# Exploring a nanobody interface, swap by swap

The target is a DUF2442 domain-containing protein from Xanthobacter.

Target sequence: MDYEAAREQGEARLRGPRAESAFFDPACVRLVIRLTDGAVLELVPSDVQGLERATPAELAEIELEPFGLALHFPKLNADLYVPALAQGVFGSASWMADRARRRPPADL

Starting nanobody, numbered sequentially along the chain: QVQLQESGGGLVQAGGSLRLSCAASGNTSNIFVMGWYRQAPGKEREFVASIFSNGETNYADSVKGRFTISRDNAKNTVYLQMNSLKPEDTAVYYCAVLQISGTTVLRPLSYWGQGTQVTVSS

Modelled complex:
């Protein structure tokens, strides 16, 4: 596989999946994202870079950006890329490593 | 910032054709997806078509076979060829663009045009 083919395969992972809808459930403290393929992502906001200190009021307002590939939180001025979330990428590698060290296992 | 300018709208008879254009200007690096939405009076804005930088396309079922999306990456311009137009295609058509920036954390940024009116008379 040459360099151009490897780059194209990396970019293919950025084209989907897409979100159909998203909302924040304050009772469970979960960001819930329904994907067009029927899958559902349930995320704890503190596990996601950019949302880790957000209040429930700030998380409640979510705009689904064009093409279903991004979520915008206007109260936080935060943007999440849905294909990355679906691949378990919730922040930079260093951020995710730091989070794993700081956050003991929960009974979730 | 990315600025979007739509053109090509107008009045056309049913069965006719129109070609919409949307040119992106400003900081246009890494424009990943370009596409079109439309909004008829009293209705929600709905997806029409999109095209990725590699040329892969998606269409709403209501326009498949009649509309063709294409893009010129060098000009950062997306086109919508609309054939066999019907009165129900009457709407304001909005260009939309998704730009992805960053290397370690991908930052999606979206932009919308001001819209161009398409009116299809019977």
């Amino acid at each position: 596989m040459d360099y151009e083919a490897a780059r194209e395969q990396g970019e293919a992972r950025l084209r989907g999946p897409r979100a159909e809808s998203a909302f924040f459930d304050p009772a469970c403290v979960r960001l819930v994202i329904r994907l067009t393929d029927g899958a559902v992502l349930e995320l704890v906001p503190s596990d996601v870079q950019g949302l880790e200190r957000a209040t429930p009021a700030e998380l409640a307002e979510i705009e689904l950006e064009p093409f279903g590939l991004a979520l915008h939180f206007p109260k936080l001025n935060a943007d999440l890329y849905v294909p990355a979330l679906a691949q378990g990428v919730f922040g930079s590698a260093s951020w995710m490593a730091d989070r794993a060290r700081r956050r003991p296992p929960a009974d979730l | 910032q990315v600025q979007l300018q739509e053109s090509g709208g107008g009045l056309v008879q049913a069965g006719g054709s129109l070609r919409l254009s949307c040119a992106a200007s400003g900081n246009t690096s890494n424009i990943f997806v370009m596409g079109w939405y439309r909004q008829a009076p009293g209705k929600e804005r709905e997806f029409v078509a999109s095209i990725f930088s590699n040329g892969e396309t998606n269409y709403a079922d209501s326009v498949k076979g009649r509309f063709t999306i294409s893009r010129d990456n060098a000009k950062n311009t997306v086109y919508l060829q609309m054939n066999s137009l019907k009165p129900e295609d009457t709407a304001v058509y909005y260009c939309a663009v998704l730009q992805i920036s960053g290397t370690t954390v991908l930052r999606p940024l979206s932009y919308w045009g001001q819209g161009t009116q398409v009116t299809v008379s019977s």

Every structure here is computed, and every effect on binding is a model's judgment of the interface rather than a measurement.

## V33I

The binder's V33, in CDR1, rests against the target's F67. What does one more carbon do here?

The swap is computed to be unfavorable. I33 still meets target F67, but the nanobody shifts: its F47 loses target F67 and its F52 loses target L69, while its F32 and I100 reach target E11. The larger side chain probably disturbs a close fit.

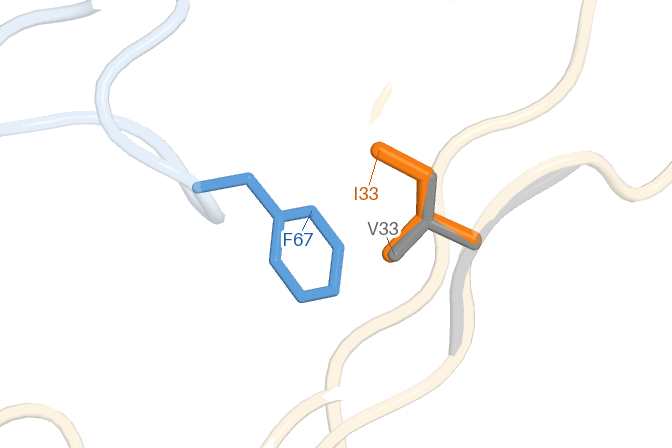
V33I beside target F67, with the old binder laid onto the new pose, the old side chain gray, the new one orange and the target's residues blue. In every panel, a dashed line is a polar contact in that particular model; only those that persist from model to model count as bonds in the text.

## F52Q

In CDR2, the binder's F52 lies against target R15 and L69. Can glutamine stand in for the ring?

This variant is predicted to bind far more weakly, and the model cannot place it reliably. A flat aromatic face suits both arginine and leucine, and a flexible, polar glutamine is likely a poor substitute.

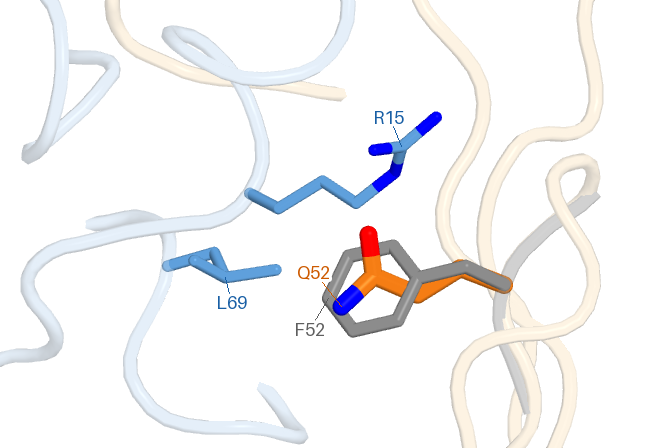
F52Q laid onto the earlier design's pose, near target R15 and L69.

## S110A

The binder's S110, in CDR3, hydrogen-bonds to target E65 and touches target P66. What happens when alanine removes its hydroxyl?

By the score, little changes, and the swap is not kept. A110 touches both target residues without the hydrogen bond, which suggests that the bond contributes little.

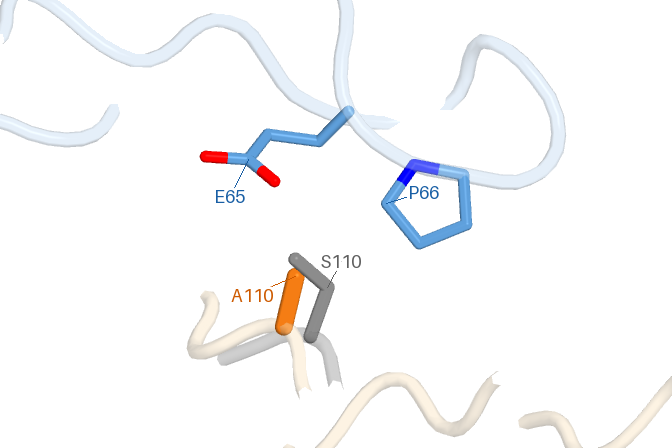
S110A beside target E65 and P66.

## L98P and T104Q

In CDR3, the binder's L98 sits against target F67 and L69, while its T104 grazes target S92. How do proline at 98 and glutamine at 104 fare?

The pair is computed to be strongly unfavorable, with no dependable binding arrangement. Proline shortens a hydrophobic side chain and restricts the backbone, making it a plausible cause, but the two swaps cannot be separated here.

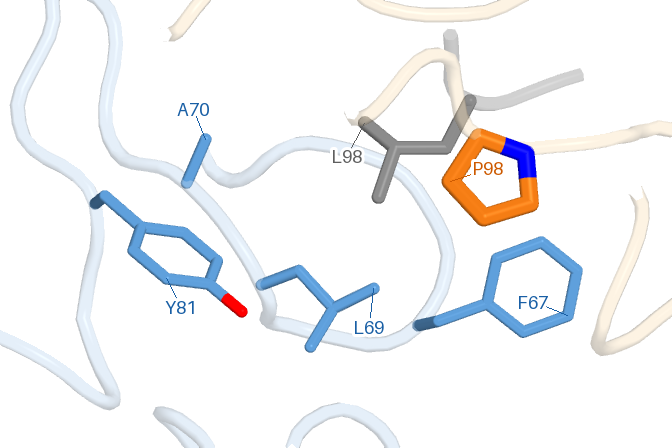
L98P with target F67, L69, A70 and Y81.

## S50L and N54E

The binder's S50 touches target F67, and its CDR2 neighbor N54 touches target R15. What follows when they become leucine and glutamate?

The variant is inferior by the score. L50 stays on target F67, but the pose moves and the binder's Y37 loses target P66. E54 forms a salt bridge with target R7 while lying near the like charge of target E11. Crowding by the leucine, repulsion at the glutamate or both may be responsible.

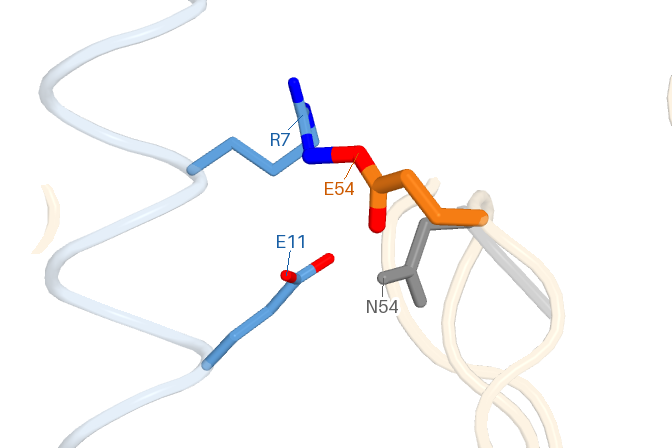
N54E near target R7 and E11, with the old binder laid onto the new pose.

## N54S

Suppose the binder's N54, which leans on R15 in a target helix, shrinks to serine. Does the smaller polar group make a difference?

Predicted binding is about the same, so asparagine stays. S54 hydrogen-bonds to target R15, and the binder's E56 also reaches that arginine. One modest interaction seems to replace another.

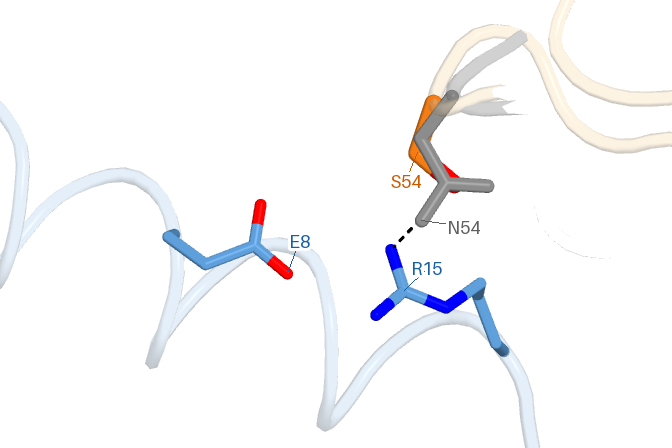
N54S with target E8 and R15.

## N58W

The binder's N58, in CDR2, only brushes target R18. What would tryptophan's broad ring do there?

The variant is far inferior by the score, and its position on the target becomes uncertain. Tryptophan may be too bulky for the space, though there are no reliable contacts to confirm this.

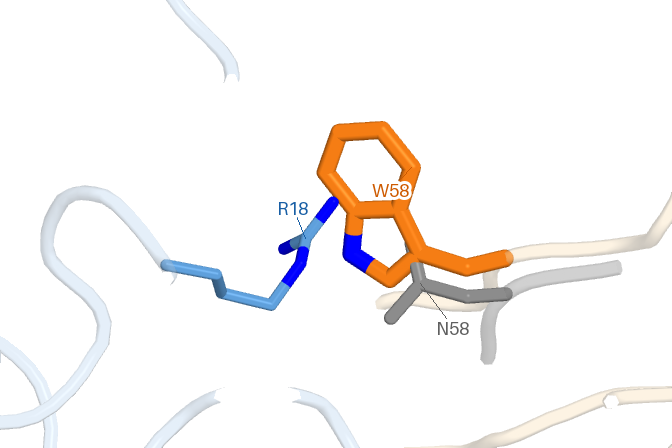
N58W near target R18.

## P108S

In CDR3, the binder's P108 nestles against the target strand residues A70, D79, L80 and Y81. How does a more flexible serine compare?

The swap is computed to be roughly neutral and is set aside. S108 retains only target Y81, but the binder's L98 gains target P66 and Y81, and its L106 gains target L80. These neighbors may make up for the missing ring.

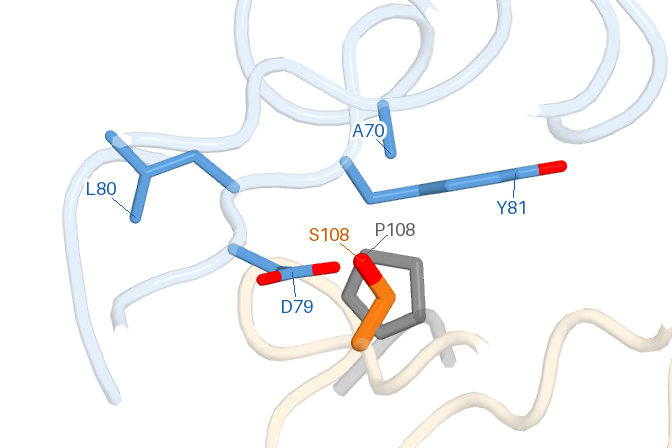
P108S with target A70, D79, L80 and Y81.

## A96M

At the base of CDR3, the binder's A96 meets target P66 and F67. How does a longer hydrophobic side chain, methionine, suit this spot?

The nanobody is predicted to bind much more weakly, and no trustworthy pose emerges. Alanine's small size probably leaves room for the target loop, which methionine would obstruct.

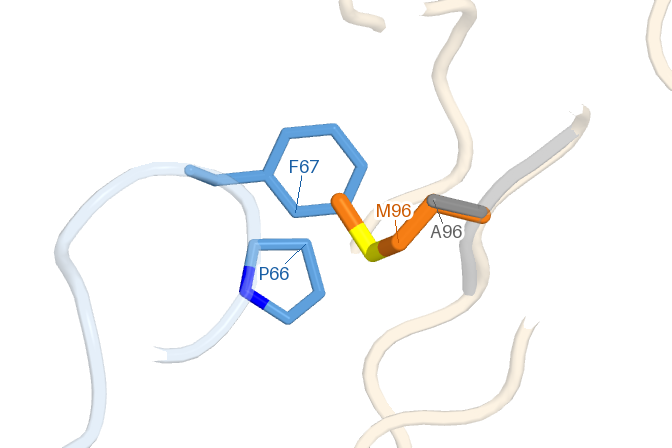
A96M laid onto the earlier design's pose, beside target P66 and F67.

## V33I and N54E

The binder's V33 contacts target F67, and its N54 contacts target R15. What happens when isoleucine and glutamate replace them together?

This combination is computed to be highly unfavorable, leaving the model unsure where the nanobody sits. V33I alone costs less, so glutamate appears to add to the damage, at least in this pairing.

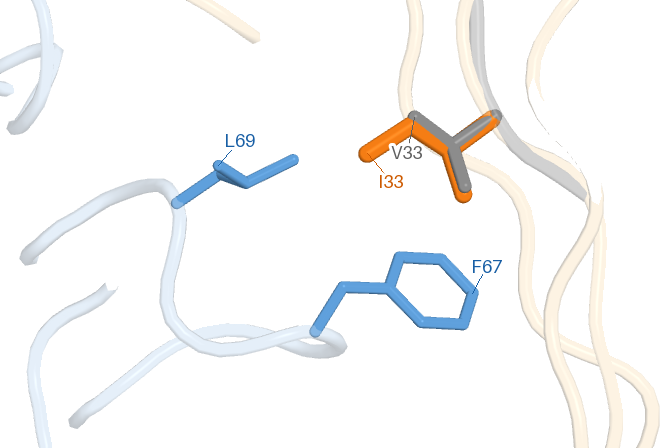
V33I near target F67 and L69, with the variant laid onto the earlier design's pose.

## I100F

The binder's I100, in CDR3, lies against target Y81. Does that tyrosine prefer phenylalanine as a neighbor?

The variant is predicted to bind more weakly. F100 touches target Y81 and L14, while the binder's L106 leaves target L14 for F90 and G91. With contacts both gained and lost, the structure offers no clear explanation.

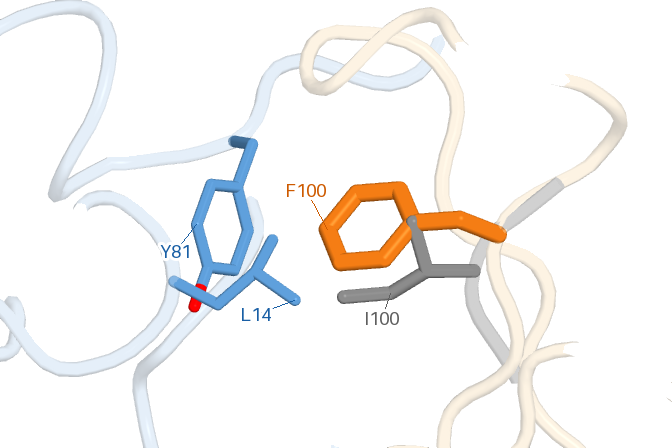
I100F with target L14 and Y81.

## R107F and L109R

Further along CDR3, the binder's R107 has no consistent partner, and its L109 skims target D79. What comes of phenylalanine at 107 and arginine at 109?

The pair is computed to be favorable, and this variant replaces the starting nanobody as the working design. F107 rests on target Q49, while R109 makes no lasting contact in this structure. The binder's L106 gains a backbone-to-backbone hydrogen bond with target Y81 and touches target F90 and G91. CDR3 may now sit better along the target strand, though neither swap can take the credit alone.

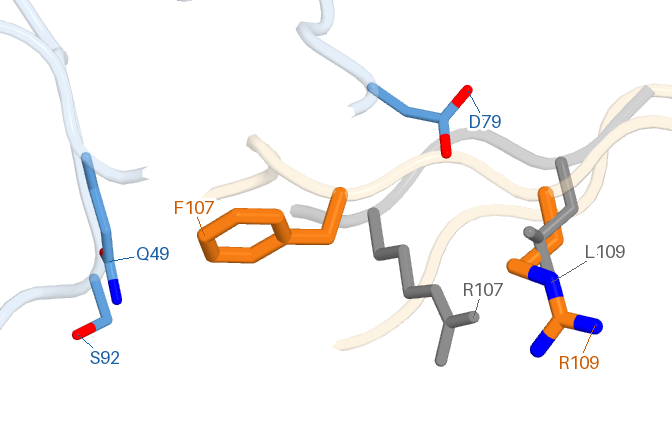
R107F and L109R with target Q49, D79 and S92.

## F32M and L106H

The binder's F32, in CDR1, covers target L14 and R15. Its L106 bonds to the backbone of target Y81 and touches target F90 and G91. Can methionine at 32 and histidine at 106 fill these roles?

By the score, the variant is inferior to the working design. M32 keeps target L14 but loses R15, and H106 trades the leucine's contacts for a hydrogen bond to target Q49. Reduced nonpolar contact at either site could explain the decline.

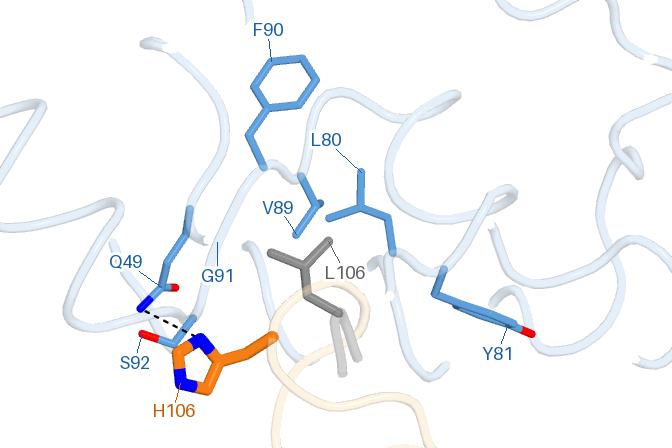
L106H among target residues including Q49, Y81, F90 and G91.

## P108A and S110A

In the working design, binder P108 lies against target A70, D79, L80 and Y81, and binder S110 touches target P66. What if both become alanine?

The variant is predicted to bind more tightly, and both swaps are carried forward. The backbone of A108 hydrogen-bonds to that of target D79, while A110 stays on target P66. The binder's framework residue R45 also gains a salt bridge with target E65.

Unlike proline, alanine has a backbone NH to offer a neighboring strand. Yet serine has one too, and P108S and S110A each make little difference in the starting design. The gain may therefore depend on alanine itself, on the pairing, or on the earlier swaps at 107 and 109.

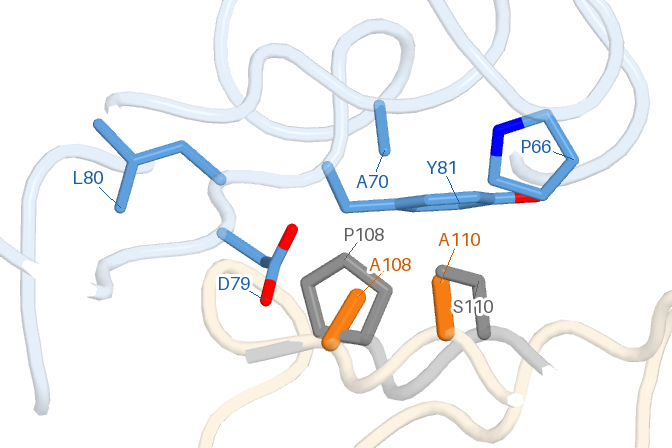
P108A and S110A with target P66, A70, D79, L80 and Y81.

## A96K and A108E

The binder's A96 now sits at the edge of contact with target P66 and F67, and its A108 bonds to the backbone of target D79. How are lysine at 96 and glutamate at 108 received?

The result is far inferior by the score, with no convincing placement on the target. Lysine may crowd the target loop, as methionine seems to, and glutamate may be repelled by target D79. Either could be enough.

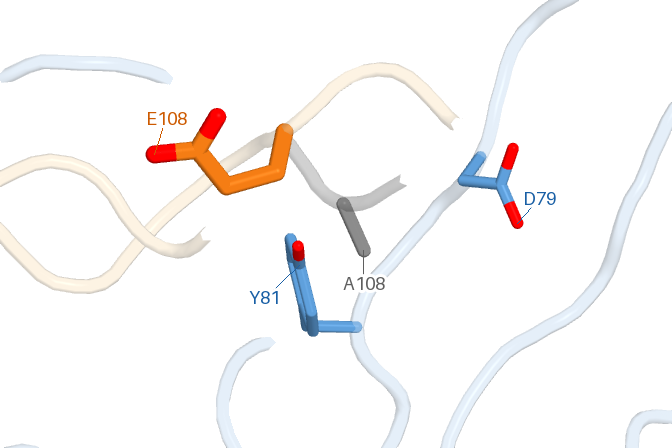
A108E near target D79 and Y81.

## T104N

In the working design's CDR3, T104 touches the target loop residues G91 and S92. What does asparagine's amide change?

This single swap is superior by the score and joins the working design. N104 stays against target S92, hydrogen-bonds to its backbone and also bonds to target Q49. The amide reaches farther than threonine's hydroxyl, which likely lets it bridge these target loops.

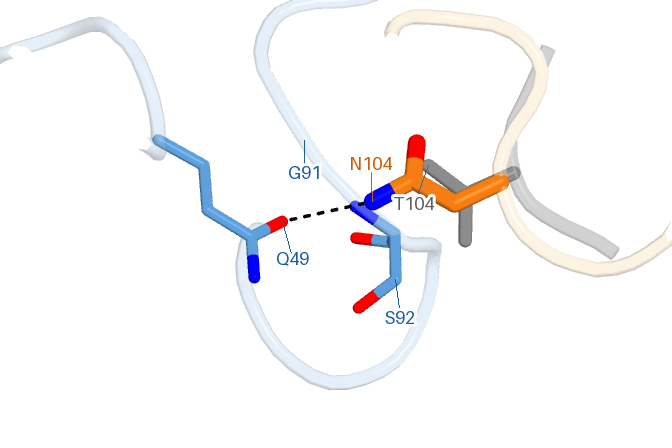
T104N with target Q49, G91 and S92.

## N54D and V105P

The binder's N54 and V105 touch the target helix at R15 and L14, respectively. What is the effect of aspartate at 54 with proline at 105?

Predicted binding hardly moves, and the working design stands. D54 forms a salt bridge with target R15 and touches target L14, while P105 only grazes target Y81, A84 and V89. The binder's F32 loses target R15. Gains and losses may cancel, or both swaps may matter little.

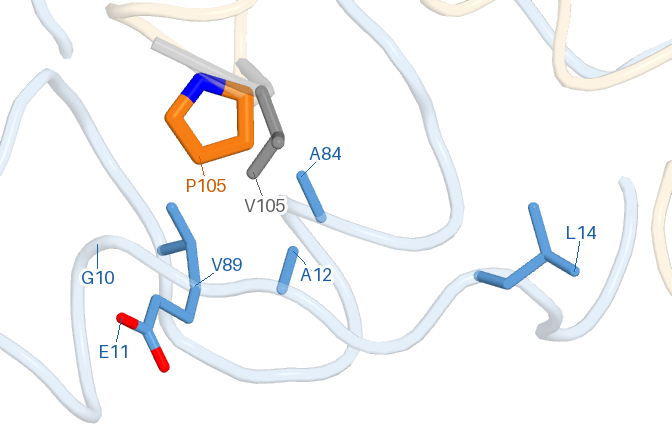
V105P among target residues including L14, A84 and V89.

## V105I

The binder's V105, in CDR3, rests on target L14. Does extending it to isoleucine matter?

The two designs are about level by the score, so valine remains. I105 keeps target L14 and adds target A84 and V89, suggesting that extra hydrophobic contact here is worth little.

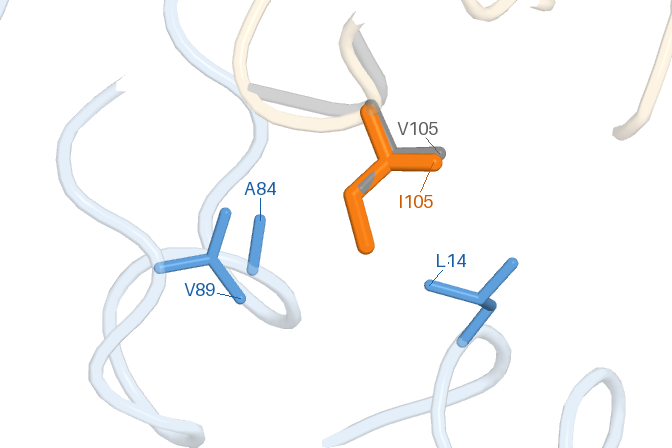
V105I with target L14, A84 and V89.

## The design with T104N, R107F, P108A, L109R and S110A

The best design overall carries these five swaps, all in CDR3. It is predicted to bind far more tightly than the starting nanobody, and the model is confident of its interface.

Final sequence: QVQLQESGGGLVQAGGSLRLSCAASGNTSNIFVMGWYRQAPGKEREFVASIFSNGETNYADSVKGRFTISRDNAKNTVYLQMNSLKPEDTAVYYCAVLQISGTNVLFARAYWGQGTQVTVSS

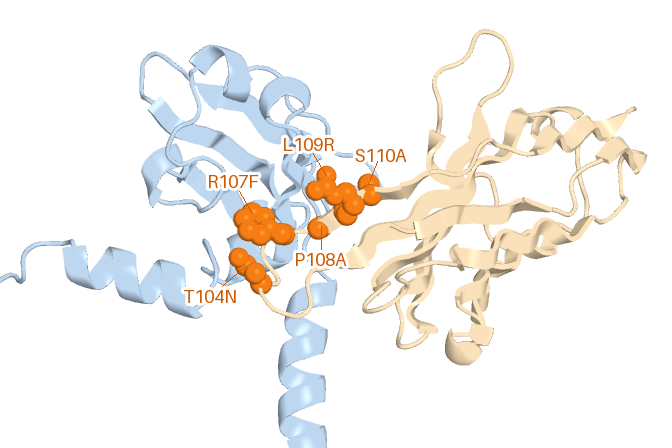
The whole final complex, with the target pale blue, the binder pale orange and the side chains that differ from the start as orange spheres.

## What this target wants from a binder

The predictions favor a close, largely hydrophobic cradle for the target loop bearing P66, F67 and L69. The binder builds it from aromatic Y37, F47, F52 and W112, aliphatic V33 and L98, and small S50, A96 and A110. Beside it, binder F32 and F52 lay their rings against the target helix around L14 and R15.

Along the target strand from D79 to Y81, the predictions favor backbone pairing through binder positions 106 and 108, with leucine at 106, phenylalanine at 107 and alanine at 108. Asparagine at binder position 104 links target Q49 and S92, and is the only improvement traced to a single swap. In the final model, binder R45, E56 and R109 form salt bridges with target E65, R15 and D79, respectively, though their separate value is untested.

Some positions look tolerant: the binder accepts serine or aspartate at 54 and isoleucine or proline at 105 in the variants tried, without a predicted gain. The predictions argue against added bulk at binder positions 33, 58, 96 and 100, and against trading the ring at 52 for glutamine. Leucine at 50, glutamate at 54 or 108, proline at 98, methionine at 32 and histidine at 106 also warrant caution, although each appears only in a paired swap. Overall, the predictions favor preserving the fit around target F67 while refining how CDR3 meets the target's strand and nearby loops.